# A nanobody against the loops of a U-box domain

An exposed protein loop poses a mixed chemical problem. Its greasy side chains favor burial, while its charges and backbone amides are well served by water, and a binder that covers them must offer something in return. The site considered here, on a eukaryotic U-box domain-containing protein, is made almost entirely of loops, and the binder is a nanobody.

Target sequence: EVPDEYTCPITHELMTDPVLATDGHTYERTAIERWLQRRATSPKSGLALESTMLFPNHILRRIILEWKEMR

Starting nanobody: DVQLVESGGGLVQAGGSLRLSCAASGFTFSSKIMYWGRQAPGKGREWVSGIMPDGNMTAYASSVKGRFTISRDNAKNTLYLQMNNLKPEDTALYYCVKSKGRFRTGTPTLDGNYYWGQGTQVTVSS

Folding the sequences together gives this model.
């Protein structure tokens, strides 16, 4: 029922704080932060990330909130 | 050759503002994530901020969020950092930073996989 694009690739649950990693994919912040504490690789590809910096995805967060409110 | 030349540092009173600039050359600036880093006296280098190639997504260390604003002008190959409400803890050498490439091994480090400029000194007095 939840669109795949609104779910975290790590947790497979609806995201509440989506952040873009340098691999071009968006994850739940707490999940990717925990991942990066152990290894600086993409959860999707396994390849090393350019950096561990995480970029808040405000547009997706707003889209998800609007989707939740219309349900 | 990749060149990153920072400017705009100086001595400023606590609560003041500075705007840093970084002139970039030797690569396609508009296609790269750009970063600011800093190194305070007696401490290691740390990330300050990052900005995606088109400028639409930005990230900040928690210690500077709400006070610093990163931006870029891709037409001028220039990266900026607006620093407001400066604190003595912000005293550091500030660096413009670019990754060396996508295919890296191991954990990213601030030294091994990045081009760093020479830095511009920011000193905040009480």

The structures and the effects on binding all come from computation rather than measurement. Numbering is sequential along each chain and follows no antibody scheme.

At the start, the nanobody's Met52 and Met57, in CDR2, lie against the target's Leu20 and Phe55. Binder Trp47 and Ala59 meet target Met53, while binder Ile33, Tyr35, Ser99 and Tyr114 surround target Glu50. Each step mutates the reference, the best design so far, and is compared with it.

## The surface facing Glu50, Met53 and Phe55

With Y35M and G50Q, the complex is predicted to be much looser than with the reference. In the reference, binder Tyr35 hydrogen-bonds to target Glu50 and Ser51 and packs against Ser51 and Met53, while binder Gly50 just grazes target Met53 and Phe55. The variant has no reliable pose. Methionine lacks the hydroxyl and glutamine adds bulk, so either could be responsible.

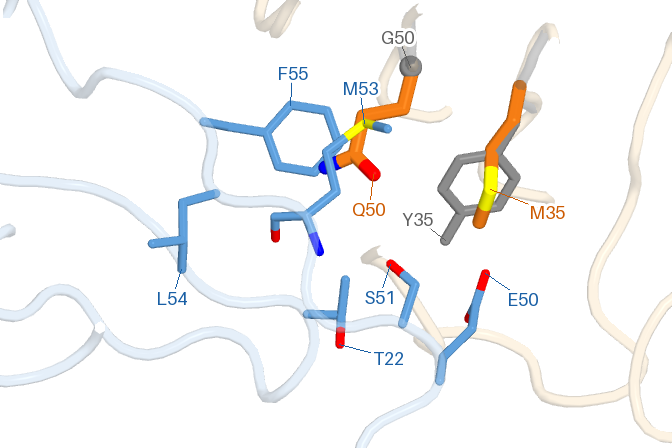
Y35M and G50Q are overlaid on the reference pose near target Glu50, Ser51, Met53 and Phe55, with old side chains gray, new ones orange and target residues blue. In every panel, a dashed line is a polar contact in that particular model; the text counts only contacts that most of the models share.

Against the reference, the G50V and S99F variant loses heavily on predicted affinity. Binder Ser99 normally rests against target Glu50, but the model cannot place this variant with confidence. A phenyl ring is a poor companion for a carboxylate, and valine may crowd the space that glycine leaves beside target Met53 and Phe55.

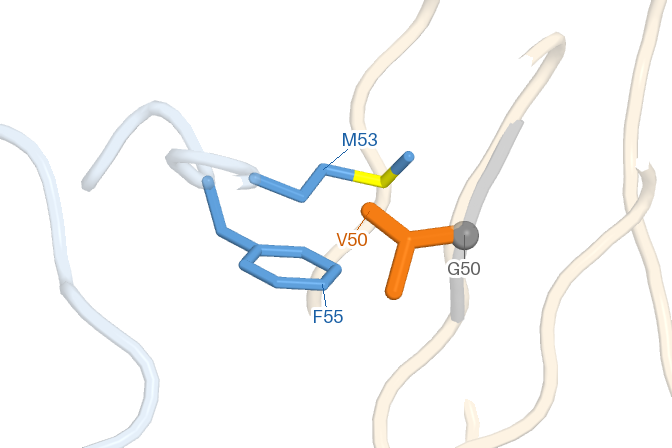
G50V is overlaid on the reference pose beside target Met53 and Phe55.

The model says that G50P with M52I greatly weakens the interface, and it finds no dependable pose. Isoleucine branches close to the backbone and may not reproduce the fit of the flexible Met52 against target Leu20 and Phe55. Proline, meanwhile, removes a backbone NH and could distort the binder's strand.

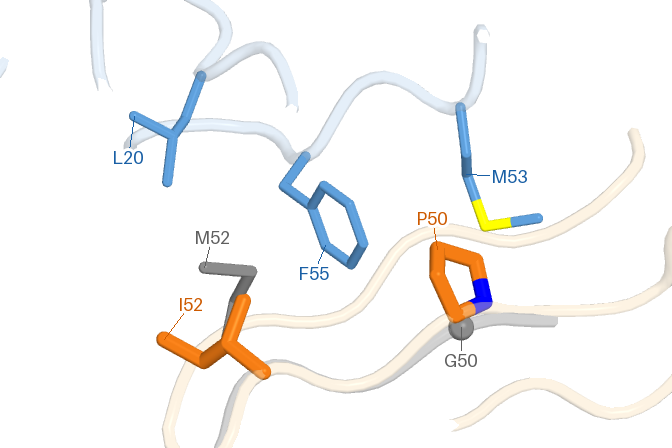
M52I and G50P are overlaid on the reference pose near target Leu20, Met53 and Phe55.

By the model's reckoning, the G50S and S99N variant is a far weaker binder than the reference. Both mutations are modest, yet the complex is again too uncertain to read. Perhaps even serine is too large beside target Met53 and Phe55, although the asparagine replacing Ser99 next to target Glu50 could equally be at fault.

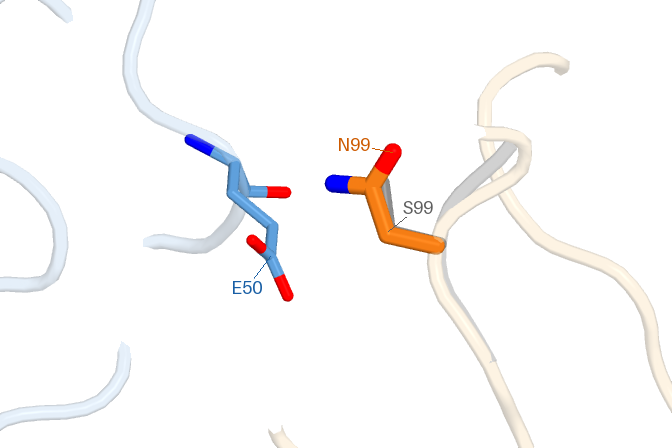
S99N is overlaid on the reference pose beside target Glu50.

## CDR1 and the CDR3 loop

The complex bearing I33Y and P108K is expected to be much looser than the reference complex. Binder Ile33 fits against target Thr22 and Glu50, and Pro108 brushes target Ala40. With no trustworthy pose for the variant, one can only suppose that tyrosine overfills the first site or that losing proline relaxes CDR3.

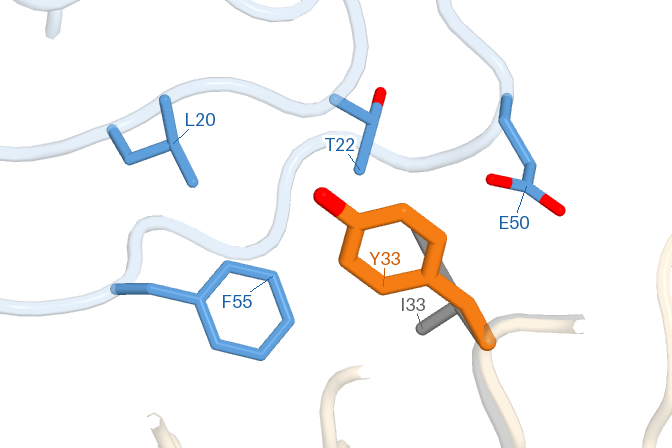
I33Y is shown with target Leu20, Thr22, Glu50 and Phe55.

On predicted affinity, the G50V and R104Q variant falls far behind the reference, and its placement is uncertain. Binder Arg104 has no persistent target contact to lose. Suspicion therefore leans toward the valine beside target Met53 and Phe55, though neither mutation is tested alone.

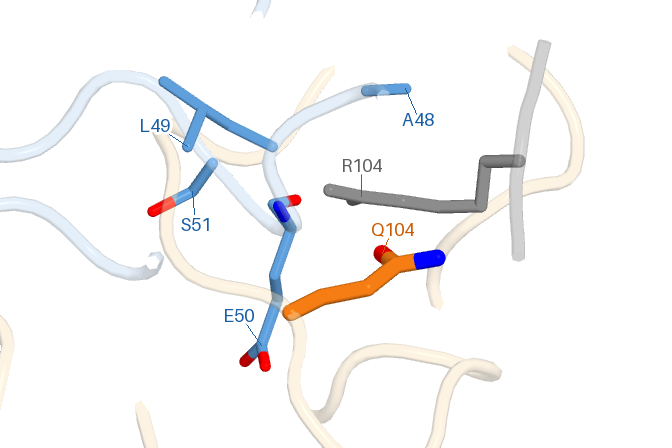
R104Q is overlaid on the reference pose near target Ala48, Leu49, Glu50 and Ser51.

In the model, S99P with R104I severely weakens the interface and leaves no convincing pose. Ser99 touches target Glu50 from the base of CDR3, where a proline could redirect the whole loop. Isoleucine replaces an arginine with no lasting hold on the target, but its share in the result is unknown.

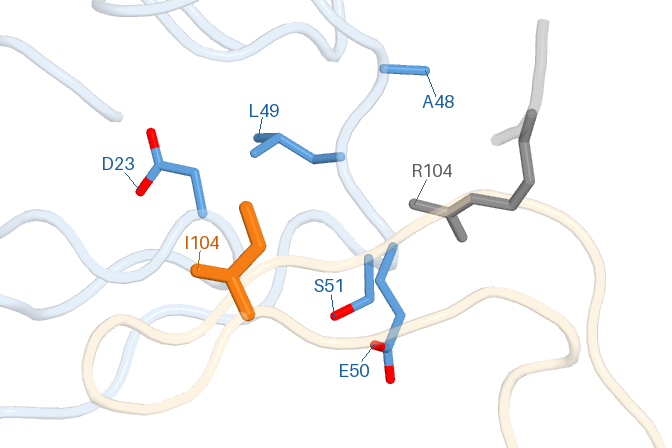
R104I is overlaid on the reference pose near target Asp23 and Ala48 through Ser51.

The S99R and T107V variant is reckoned a weaker binder than the reference. Arg99 keeps the packing against target Glu50 and adds hydrogen bonds to the backbone of Leu49 and Glu50. Val107 settles against target Ala40, where threonine has no regular contact. These gains do not explain the loss, which may reflect the cost of ordering and desolvating an arginine.

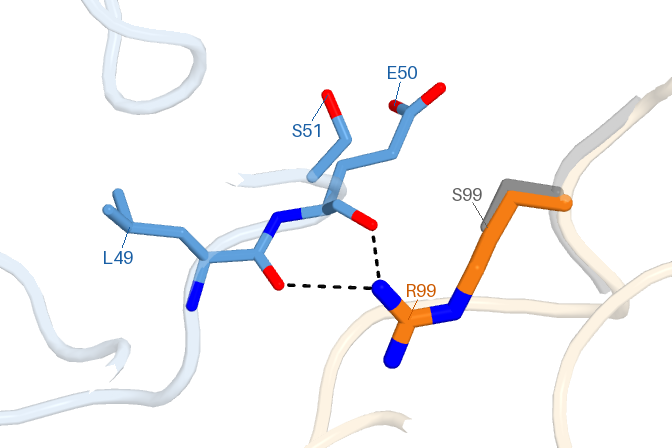
S99R is shown with target Leu49, Glu50 and Ser51.

With Y35N and G106Y, the modelled complex is much looser than with the reference, and no pose is well supported. Asparagine can form hydrogen bonds, but is probably too short to reach target Glu50 and Ser51 as Tyr35 does. Binder Gly106 has no stable target contact, though a large ring there could disturb the loop.

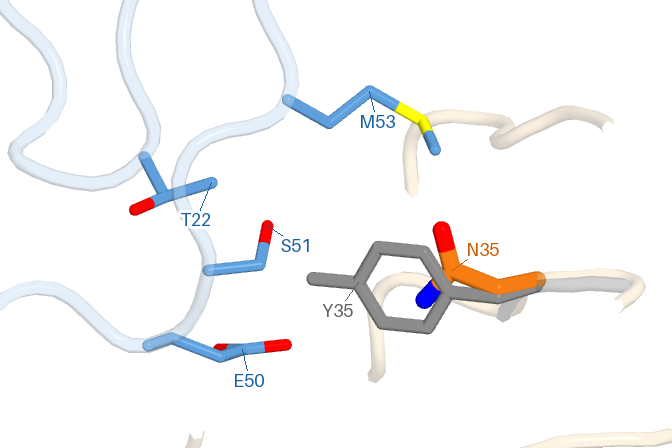
Y35N is overlaid on the reference pose near target Thr22, Glu50, Ser51 and Met53.

Against the reference, the R104L and G106N variant wins on predicted affinity. Leu104, like the arginine before it, makes no sustained contact, but Asn106 gains a backbone-to-backbone hydrogen bond with target Ala40. Since the bond uses no side chain, the pair may work by favoring a loop shape that brings the two main chains together. Both mutations pass into the new reference.

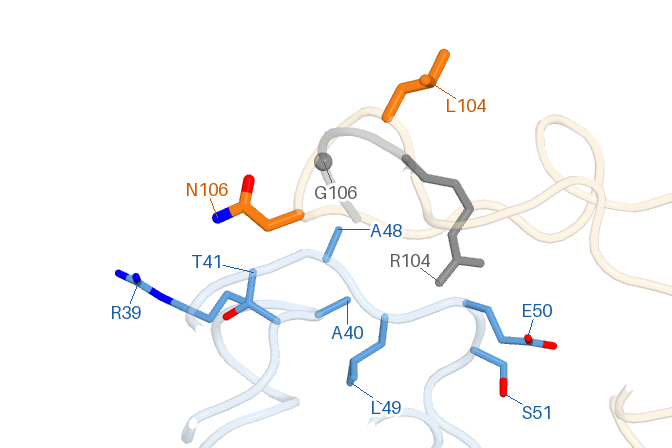
G106N and R104L are shown with target Arg39 through Thr41 and Ala48 through Ser51.

## The margins beside Phe55 and Leu49

The model indicates that I51L with T58I weakens the interface sharply. Before and after, binder position 51 only skims target Phe55, and position 58 skims Phe55 and Pro56. The contacts thus offer no explanation, though a change in the internal packing of CDR2 is possible.

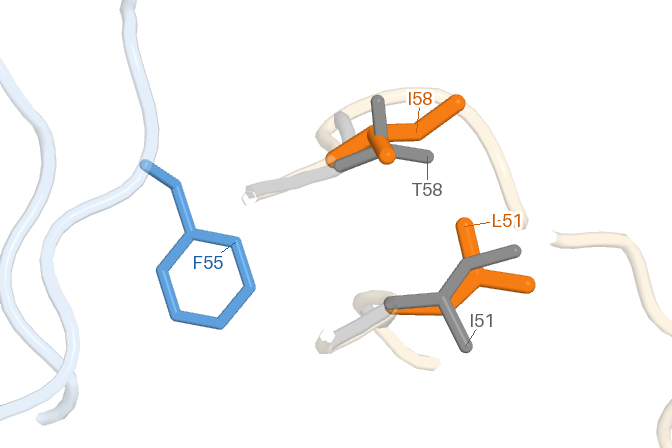
T58I and I51L are shown beside target Phe55.

By the model's estimate, the G50F and G101R variant binds far more weakly than the reference and has no credible pose. Phenylalanine might seem a natural partner for target Met53 and Phe55, but it needs room that the lightly touching glycine may not leave. Binder Gly101 has no firm contact, yet arginine there could restrict the turn of CDR3.

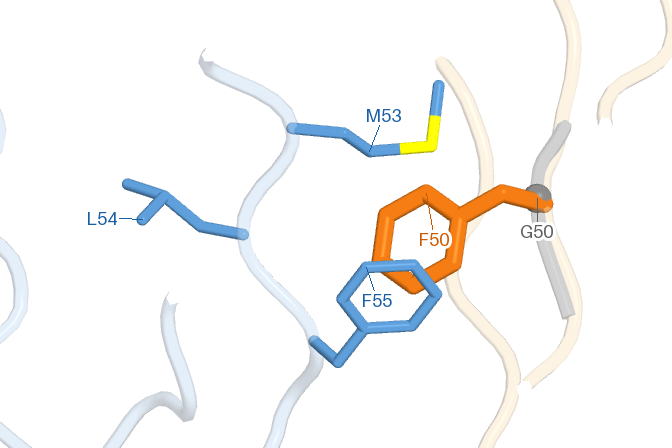
G50F is overlaid on the reference pose near target Met53, Leu54 and Phe55.

The complex bearing I51S and F103L is predicted to be tighter than the reference complex. Binder Phe103 only brushes target Ala48, whereas Leu103 packs against Leu49 and Glu50 and forms a main-chain hydrogen bond with Leu49. The smaller side chain plausibly lets the loop lie closer. Ser51 remains at the fringe of target Phe55, and its contribution cannot be separated. Both mutations are carried into the reference.

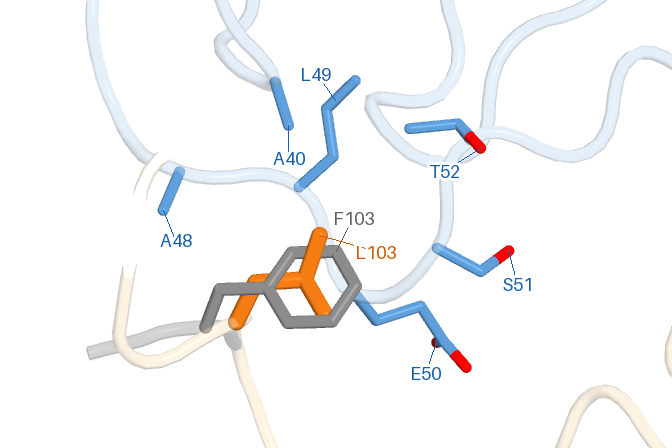
F103L is shown with target Ala40 and Ala48 through Thr52.

## The rim from Leu47 to Glu50

Against this reference, the G101N and L103F variant loses by a wide margin on computed affinity. Position 101 grazes target Glu50 as either residue. The restored Phe103 lies against target Gly24, giving up leucine's contacts with Leu49 and Glu50. Binder Arg102 also leaves target Leu47 and Ala48, and Asn106 loses its bond to Ala40. Although binder Tyr35 gains packing on Glu50, the pattern suggests that CDR3 has shifted as a unit.

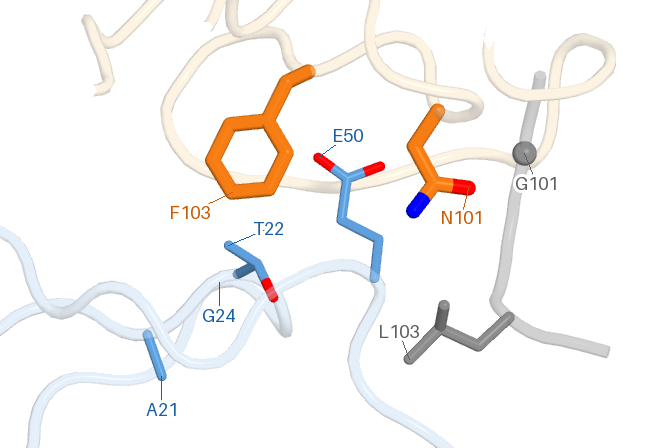
L103F and G101N are shown near target Ala21, Thr22, Gly24 and Glu50, with the reference laid onto the variant's pose.

The model says that R102L with Y114F weakens the interface. Leu102 fails to keep arginine's packing against target Leu47 and Ala48, perhaps for lack of reach. Phe114, with no hydroxyl, loses the hydrogen bond to the backbone of target Glu50 and only skirts Glu50 and Ser51. Binder Leu103 also lets go of target Leu49, and Asn106 of its bond to Ala40, so the loop's contacts appear to support one another.

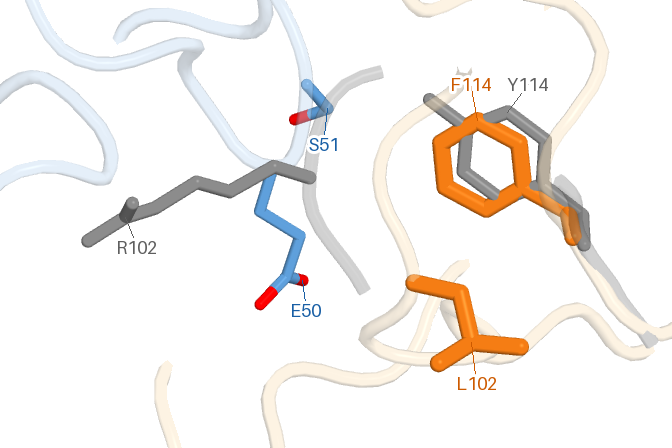
R102L and Y114F are shown near target Glu50 and Ser51, with the reference laid onto the variant's pose.

By the model's reckoning, the Y35D and L103Y variant is a much weaker binder than the reference, with no settled pose. Aspartate would put a negative charge where Tyr35 hydrogen-bonds to the acidic target Glu50. Tyrosine returns a ring to position 103, where leucine fits closely against target Leu49 and Glu50. Either could upset the complex.

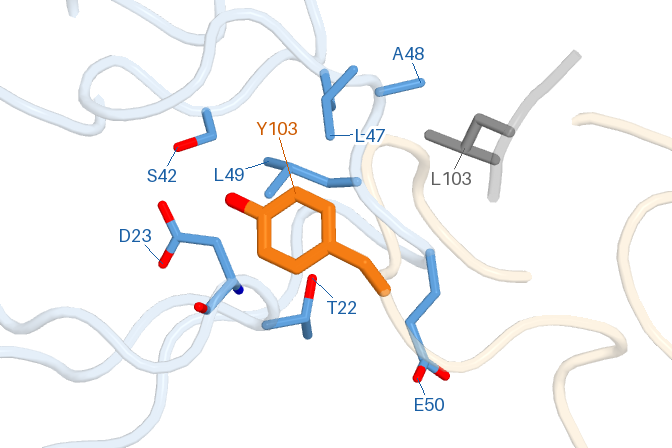
L103Y is overlaid on the reference pose near target Thr22, Asp23 and Leu47 through Glu50.

## What the site asks of a binder

The best design carries I51S, F103L, R104L and G106N. Its modelled interface is confident, and it is predicted to bind far better than the starting nanobody.

Final nanobody: DVQLVESGGGLVQAGGSLRLSCAASGFTFSSKIMYWGRQAPGKGREWVSGSMPDGNMTAYASSVKGRFTISRDNAKNTLYLQMNNLKPEDTALYYCVKSKGRLLTNTPTLDGNYYWGQGTQVTVSS

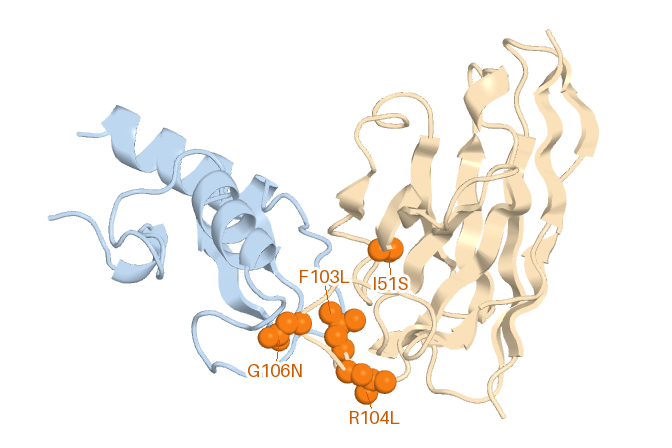
The final complex is shown with the target pale blue, the binder pale orange and the side chains that differ from the start as orange spheres.

The predictions favor a nonpolar cover for target Leu20, Met53 and Phe55, supplied by binder Trp47, Met52, Met57 and Ala59. Around target Glu50 they favor two hydroxyl-bearing rings, with binder Tyr35 bonding to Glu50 and Ser51 and Tyr114 to the Glu50 backbone. The aliphatic Ile33 and the small Ser99 complete that enclosure.

They also favor a CDR3 that meets the target main chain to main chain. Binder Leu103 pairs with target Leu49, and Asn106 pairs with Ala40 while packing against Arg39. The long side chain of binder Arg102 covers target Leu47 and Ala48. Binder Ser51 and Leu104 accompany the predicted gains without a clear contact role.

Because the mutations come in pairs, the cautions for single positions are inferences. The predictions argue against any side chain at binder position 50, against replacing Tyr35 or Ser99, and against an aromatic ring at position 103, since every variant that introduces one of these changes falls behind its reference.